Engineer: The target is the ribosomal maturation protein DarP, with this sequence: MADDTHLDDEDFGPSKTELKREMTARQDLGVALTQLSERELAQIPIDDERLRLAIEEVKRITTKSARRRHFQFIGKLMRDIDPEPIQRALDLLHNAHVQRTEAFHELENLRDAVLAQGDSGVQLVMDRWPQADRQQLRQIVRQHAKESGAGKPPAASRKLFKYLRSLSEEA

The starting minibinder is: SIREMKKLQIETYGEYAEFFKSEYKEMKKQGASEEELAEVKRDVESYKKKFEKGMREFKAEEAAQ

Computed backbone of the complex, before any changes:
Amino acid sequence: MADDTHLDDEDFGPSKTELKREMTARQDLGVALTQLSERELAQIPIDDERLRLAIEEVKRITTKSARRRHFQFIGKLMRDIDPEPIQRALDLLHNAHVQRTEAFHELENLRDAVLAQGDSGVQLVMDRWPQADRQQLRQIVRQHAKESGAGKPPAASRKLFKYLRSLSEEA
Amino acid sequence: SIREMKKLQIETYGEYAEFFKSEYKEMKKQGASEEELAEVKRDVESYKKKFEKGMREFKAEEAAQ
Repeated sequence: MADDTHLDDEDFGPSKTELKREMTARQDLGVALTQLSERELAQIPIDDERLRLAIEEVKRITTKSARRRHFQFIGKLMRDIDPEPIQRALDLLHNAHVQRTEAFHELENLRDAVLAQGDSGVQLVMDRWPQADRQQLRQIVRQHAKESGAGKPPAASRKLFKYLRSLSEEA
Repeated sequence: SIREMKKLQIETYGEYAEFFKSEYKEMKKQGASEEELAEVKRDVESYKKKFEKGMREFKAEEAAQ
């Protein structure tokens, strides 16, 4: 019945599916811009003031359906804009975020390993940061053991993470 | 300039109203629910009012120069 809209258009230019994919990609790029903080957005080369105003408007809208309609409007604006500089800037921001997230998780994993090994775990920190305070680390590890045995909130765990983070920032 | 950015913001409200009005008409043809249609219509009216108010204020500021 309606299968003729899906004909292969190799010889006649882009297919209907390819056109829809390109429109979706431009809309997704615009949506990504609306998710950025003000500081992040300042790093994106947006030369079109109507696009900038549209991004700001979407940030003020809370209902899902209204946001979707505004994303469609942004998608329309994106048709007239070179997406490559914007995409490159977004990729750089994403990579920086991923690296900070990985570093955070690595510190969490180290903290957990240190606490799990008790006094032996102190050496894990000393091997990585020789300037670390061994006595302070031992005190934190022993505090954790006491907290675990008494069912208390994990104050030692938070203290250790903060200390590890400070060591990583000095290196 | 500040005046140019102000006018652009006002014009953008008008563009929203026209764009969503076109969407409303298409949704009605396709049998969208009364709730969906009413929501879009409210958006159209809201941006239309912002545009009209902005244009009145812009003209008043221009005449005071």

Analyst: All structures and binding outcomes here are computed, not measured.

Engineer: The first variant makes binder edits Y13A, F19N, F20M and Y47L. What do the original residues touch?

Analyst: On the target, Tyr13 grazes Glu57, Phe19 lies against Gln72, Phe73 and Lys76, and Phe20 against Arg69 and His70. Tyr47 packs and hydrogen-bonds with Glu57 and His70. Predicted binding is far weaker, with no reliable pose. Losing so much aromatic surface is a likely cause. The starting design remains the baseline.

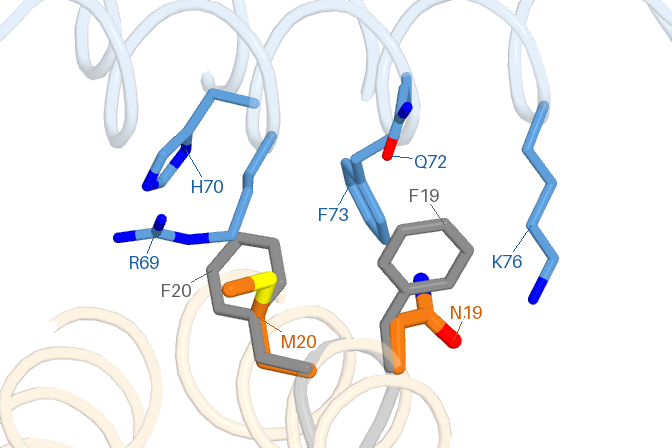
F19N and F20M overlaid on the baseline pose near target Arg69, His70 and Phe73, with old side chains gray, new ones orange and target residues blue. In every panel, a dashed line is a polar contact in that particular model; the discussion ignores those that don't recur across predictions.

Engineer: What about L8D, Y16K, E23D and E39L?

Analyst: Leu8 meets the target's Glu49, Arg50 and Leu53, and Tyr16 its Glu57, His70 and Phe73. Glu23 touches target Arg69, and Glu39 hydrogen-bonds to Ser65. Computed binding goes down sharply, leaving no dependable pose. Charges beside the target's nonpolar Leu53 and Phe73 may be costly.

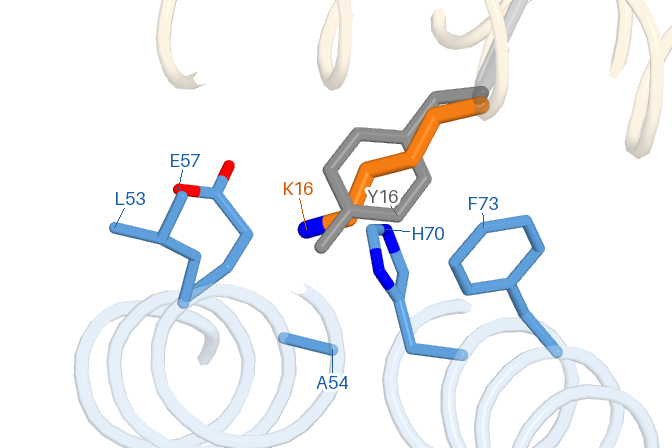
Y16K overlaid on the baseline pose near target Glu57, His70 and Phe73.

Engineer: And F19D, E23D, D43S and Y47T?

Analyst: Phe19 covers target Phe73, and Tyr47 bonds to Glu57 and His70. Glu23 touches target Arg69, with which Asp43 forms a salt bridge. This variant is far inferior by the score, and its placement is uncertain. Every replacement is shorter or smaller, so lost reach may contribute.

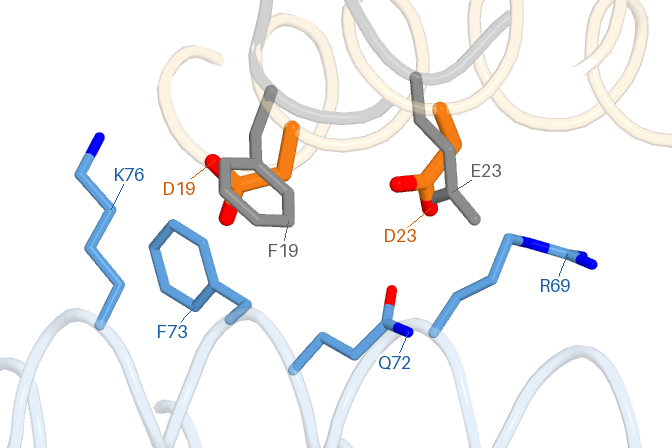
F19D and E23D overlaid on the baseline pose near target Arg69, Gln72, Phe73 and Lys76.

Engineer: How does L8A with Y16E fare?

Analyst: Leu8 sits against the target's Glu49, Arg50 and Leu53, and Tyr16 against its Glu57, His70 and Phe73. Predicted binding is much weaker, without a trustworthy pose. I suspect Y16E, which replaces a ring with a negative charge beside the target's acidic Glu57, but the pair cannot be separated.

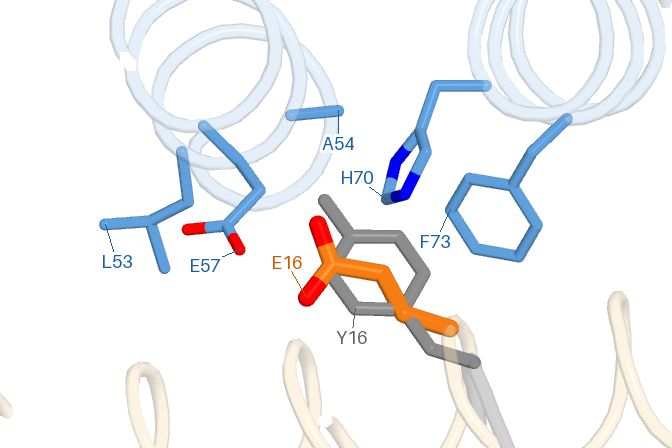
Y16E overlaid on the baseline pose near target Glu57, His70 and Phe73.

Engineer: Suppose we take E23N and E39Q.

Analyst: Glu23 rests on the target's Arg69, and Glu39 hydrogen-bonds to its Ser65. Computed binding goes down steeply, and no clear pose emerges. Removing negative charge near Arg69 could matter, though these modest contacts hardly explain so large a loss.

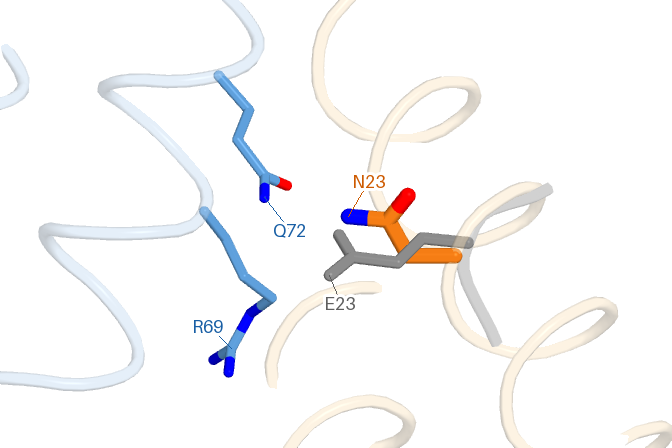
E23N overlaid on the baseline pose near target Arg69 and Gln72.

Engineer: What happens with E11D, E15R, E39R and V40D?

Analyst: Glu11 has no lasting target contact. Glu15 forms a salt bridge with target Arg50 and touches Phe73, Glu39 bonds to Ser65, and Val40 leans on Arg69. By the score the variant is greatly inferior, with no settled pose. The new arginines may be repelled by the target's own.

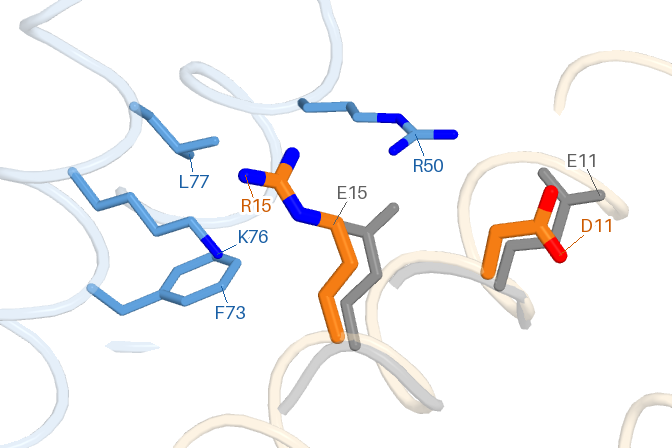
E15R and E11D overlaid on the baseline pose near target Arg50, Phe73 and Lys76.

Engineer: How about T12L and E15L?

Analyst: Thr12 only brushes target Leu53, while Glu15 pairs with Arg50 and touches Phe73. Predicted binding is far stronger, and this becomes the baseline. Leu12 now packs against target Leu53 and Phe73, Leu15 keeps the Phe73 contact, and the binder's Met5 also reaches Leu53. Covering that nonpolar patch probably outweighs the lost salt bridge, since exposed ion pairs often contribute little. The two edits share the credit.

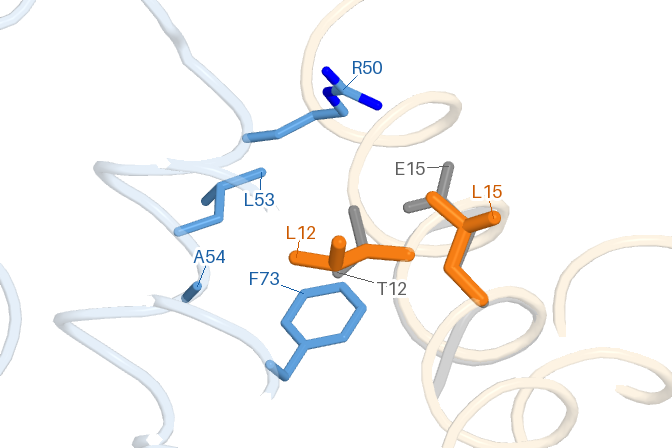
T12L and E15L beside target Arg50, Leu53, Ala54 and Phe73.

Engineer: On that baseline, what do M5L, L8A, E23Q and G54S do?

Analyst: Met5 touches the target's Glu49 and Leu53, and Leu8 those residues plus Arg50. Glu23 now just skims target Gln72, and the binder's Gly54 has no stable contact. Computed binding goes up, so all four edits join the baseline.

Leu5 retains only target Leu53, and Ala8 only Glu49. Gln23 packs against target Arg69 and hydrogen-bonds to Gln72, while Ser54 stays off the interface. The binder's Glu11 gains contact with target Arg50, and its Leu12 with target Ala54. The new hydrogen bond and closer seating may both help. Since L8A is tolerated here, Y16E looks the likelier cause of that earlier pair's loss.

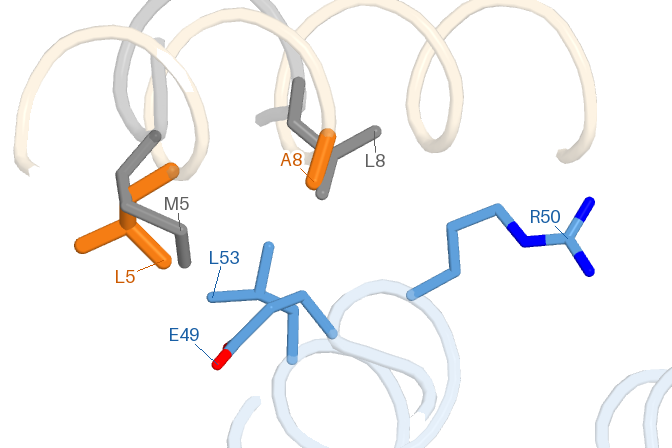
L8A and M5L beside target Glu49, Arg50 and Leu53.

Engineer: What comes of L5F, Y16L, F19E and E39Q?

Analyst: Leu5 touches target Leu53, Tyr16 spans Glu57, His70 and Phe73, and Phe19 covers Gln72, Phe73 and Lys76. Glu39 bonds to target Ser65 and, in this baseline, forms a salt bridge with Arg69. Predicted binding is weaker, so the baseline stands.

Phe5 keeps target Leu53, but Leu16 loses Glu57, and Gln39 hardly reaches either partner. Glu19 loses target Gln72 and gains a salt bridge to Lys76, while the binder's Lys50 pairs with target Glu57. These ion pairs apparently cannot repay the lost packing and Glu39 bonds.

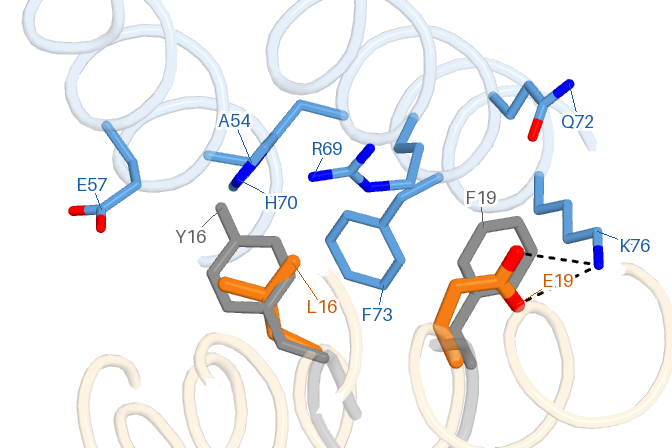
F19E and Y16L beside target Glu57, His70, Gln72, Phe73 and Lys76.

Engineer: And E39K with S46I?

Analyst: Glu39 holds the target's Ser65 and Arg69, whereas Ser46 makes no persistent contact. The result is far inferior by the score. Lys39 scarcely touches those partners, and Ile46 still makes no steady contact, although the binder's Lys50 pairs with target Glu57. Reversing the charge beside Arg69 is the likeliest cause, but an indirect effect of Ile46 is possible.

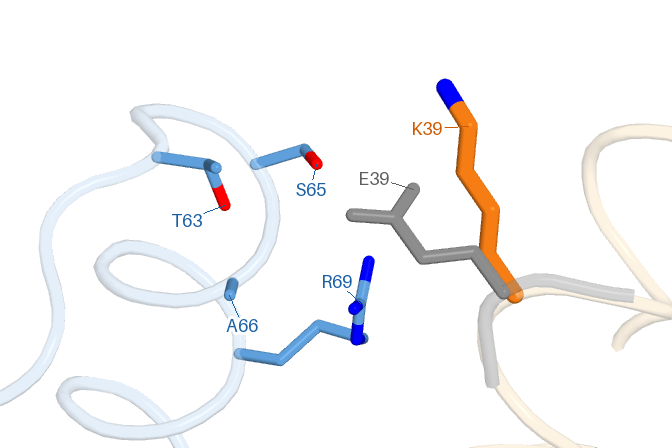
E39K beside target Thr63, Ser65, Ala66 and Arg69.

Engineer: Consider L5H, F19Y, F20Y and Y47L.

Analyst: Leu5 meets target Leu53, Phe19 lies over Gln72, Phe73 and Lys76, and Phe20 over Arg69 and His70. Tyr47 hydrogen-bonds to target Glu57 and His70. Computed binding goes down heavily, with no credible pose. Leucine cannot make Tyr47's side-chain hydrogen bonds, and the added hydroxyls at 19 and 20 may fit poorly.

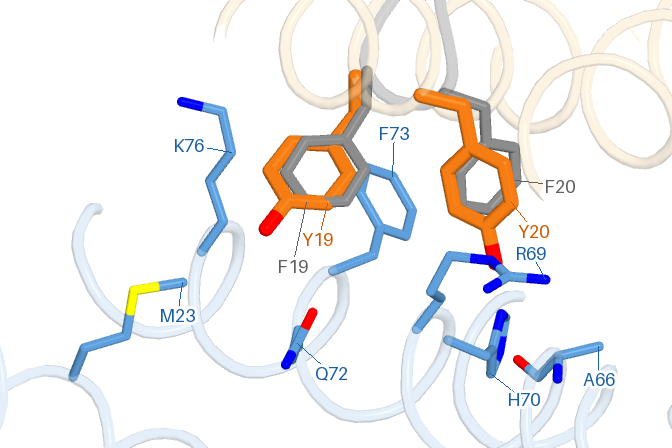
F19Y and F20Y beside target Arg69, His70, Gln72, Phe73 and Lys76.

Engineer: What do Y16R and D43E give?

Analyst: Tyr16 packs against the target's Glu57, His70 and Phe73, and Asp43 pairs with its Arg69. This variant is inferior by the score. Arg16 forms a salt bridge with target Glu57 and still touches His70 and Phe73. Glu43 keeps its bridge and adds a hydrogen bond to target His70, but the binder's Tyr47 stops packing against Glu57. The contacts don't clearly explain the loss; perhaps a rigid ring fills this spot better than flexible arginine.

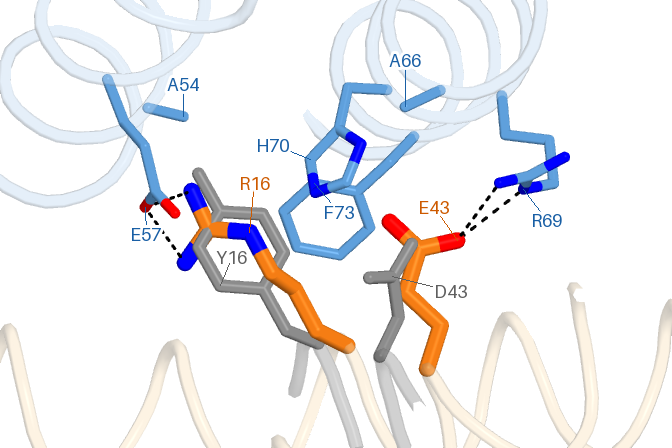
Y16R and D43E beside target Glu57, Arg69, His70 and Phe73.

Engineer: How do Q9M, E11W, L15N and D43P turn out?

Analyst: Gln9 touches target Leu53, and Leu15 touches Phe73. Glu11 and Asp43 form salt bridges with target Arg50 and Arg69, respectively. Predicted binding is much weaker, and the pose is unresolved. Both bridging acids are gone, a polar group replaces a leucine, and proline may disrupt the binder's second helix. Any of these could contribute.

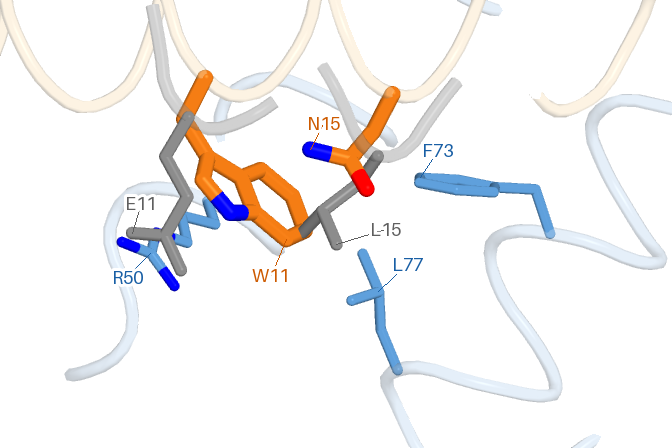
E11W and L15N beside target Arg50, Phe73 and Leu77.

Engineer: What about L5W, A8Y, Q9E and L12F?

Analyst: Leu5 and Gln9 rest on target Leu53, Ala8 on Glu49, and Leu12 on Leu53, Ala54 and Phe73. Computed binding goes down by a wide margin.

The new rings keep the old partners and Phe12 adds target Glu57, while Glu9 only grazes Leu53. Despite some gains elsewhere, Tyr16 loses its packing on target Glu57, Phe20 its packing on His70, and Tyr47 its hydrogen bond to His70. Extra bulk may shift the binder and loosen the central aromatic contacts.

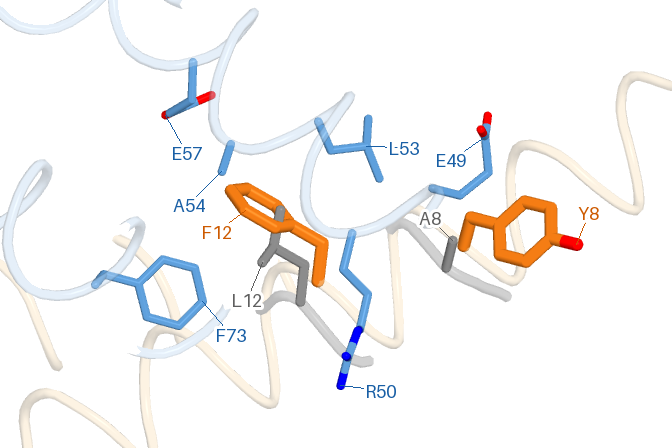
L12F and A8Y beside target Glu49, Leu53, Ala54, Glu57 and Phe73.

Engineer: And L15V with F20S?

Analyst: Leu15 sits on the target's Phe73, and Phe20 on its Arg69 and His70. By the score, this is far inferior to the baseline. Val15 still reaches Phe73, but Ser20 has no steady partner. Tyr16 and Tyr47 both stop packing against target Glu57, and Leu5 slips from Leu53 to Glu49. That suggests Phe20 helps seat the wider interface, though valine's poorer helix preference could also matter.

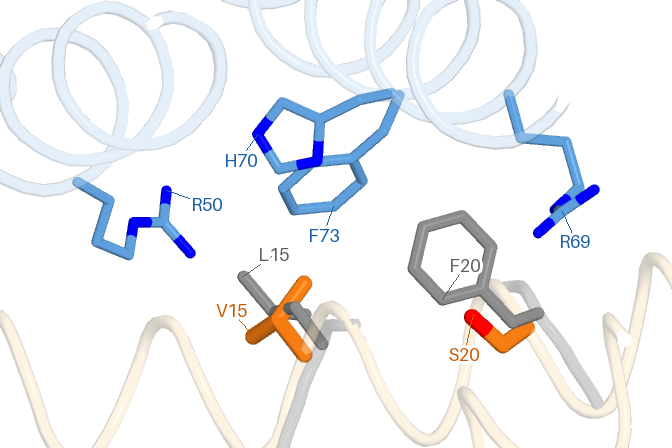
L15V and F20S beside target Arg50, Arg69, His70 and Phe73.

Engineer: What follows from A8G, Y16W, F19Q and E39P?

Analyst: Ala8 touches target Glu49, Tyr16 and Phe19 both meet Phe73 and nearby residues, and Glu39 bonds to Ser65 and Arg69. Predicted binding is far weaker, with no convincing pose. Glycine and proline tend to destabilize helices, and changing both aromatics may spoil the fit around Phe73.

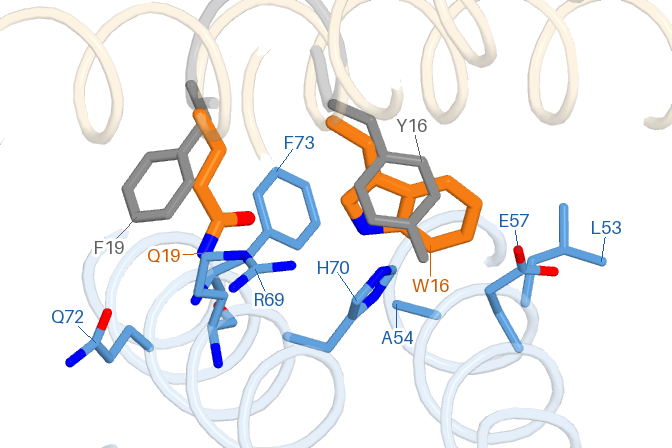
Y16W and F19Q overlaid on the baseline pose near target Glu57, His70, Gln72 and Phe73.

Engineer: How about E11V, F20Y, E39K and V40A?

Analyst: Glu11 pairs with target Arg50. Phe20, Glu39 and Val40 surround target Arg69, with Phe20 also touching His70 and Glu39 bonding to Ser65. Computed binding goes down drastically, and no pose is dependable. Losing both acids while placing lysine near Arg69 is a plausible reason.

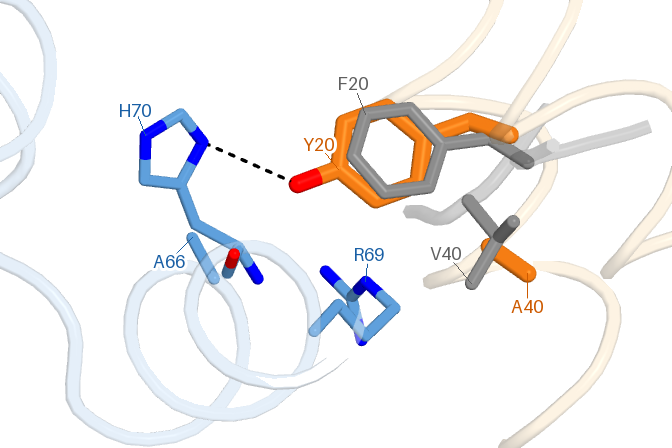
F20Y and V40A beside target Ala66, Arg69 and His70.

Engineer: Which design comes out best overall?

Analyst: The baseline carrying M5L, L8A, T12L, E15L, E23Q and G54S. Its predicted binding is far stronger than the starting design's, and its interface is modelled with confidence. Its sequence is: SIRELKKAQIELYGLYAEFFKSQYKEMKKQGASEEELAEVKRDVESYKKKFEKSMREFKAEEAAQ

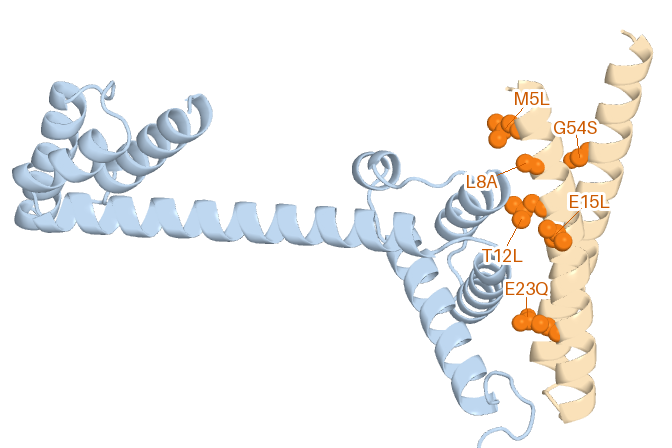
The final complex, with the target pale blue, the binder pale orange and side chains that differ from the start as orange spheres.

Engineer: So what does this target want from a binder?

Analyst: Every variant combines edits, so individual roles are inferred. The predictions favor leucines at binder positions 12 and 15, covering the target's Leu53, Ala54 and Phe73 patch, with Leu5 and Gln9 alongside and a small residue tolerated at 8. They favor keeping the binder's Tyr16, Phe19 and Phe20 against the surface around target His70 and Phe73, with Tyr47 hydrogen-bonding to Glu57 and His70.

Around that core, they favor acids at binder position 11 for target Arg50 and at 39 and 43 for Arg69, Val40 against that same arginine, and Gln23 reaching Gln72. They argue against positive charges facing those arginines, bulky rings crowded into positions 5, 8 and 12, prolines in the helices, and trading the central aromatics for smaller or charged side chains, even when a new salt bridge appears.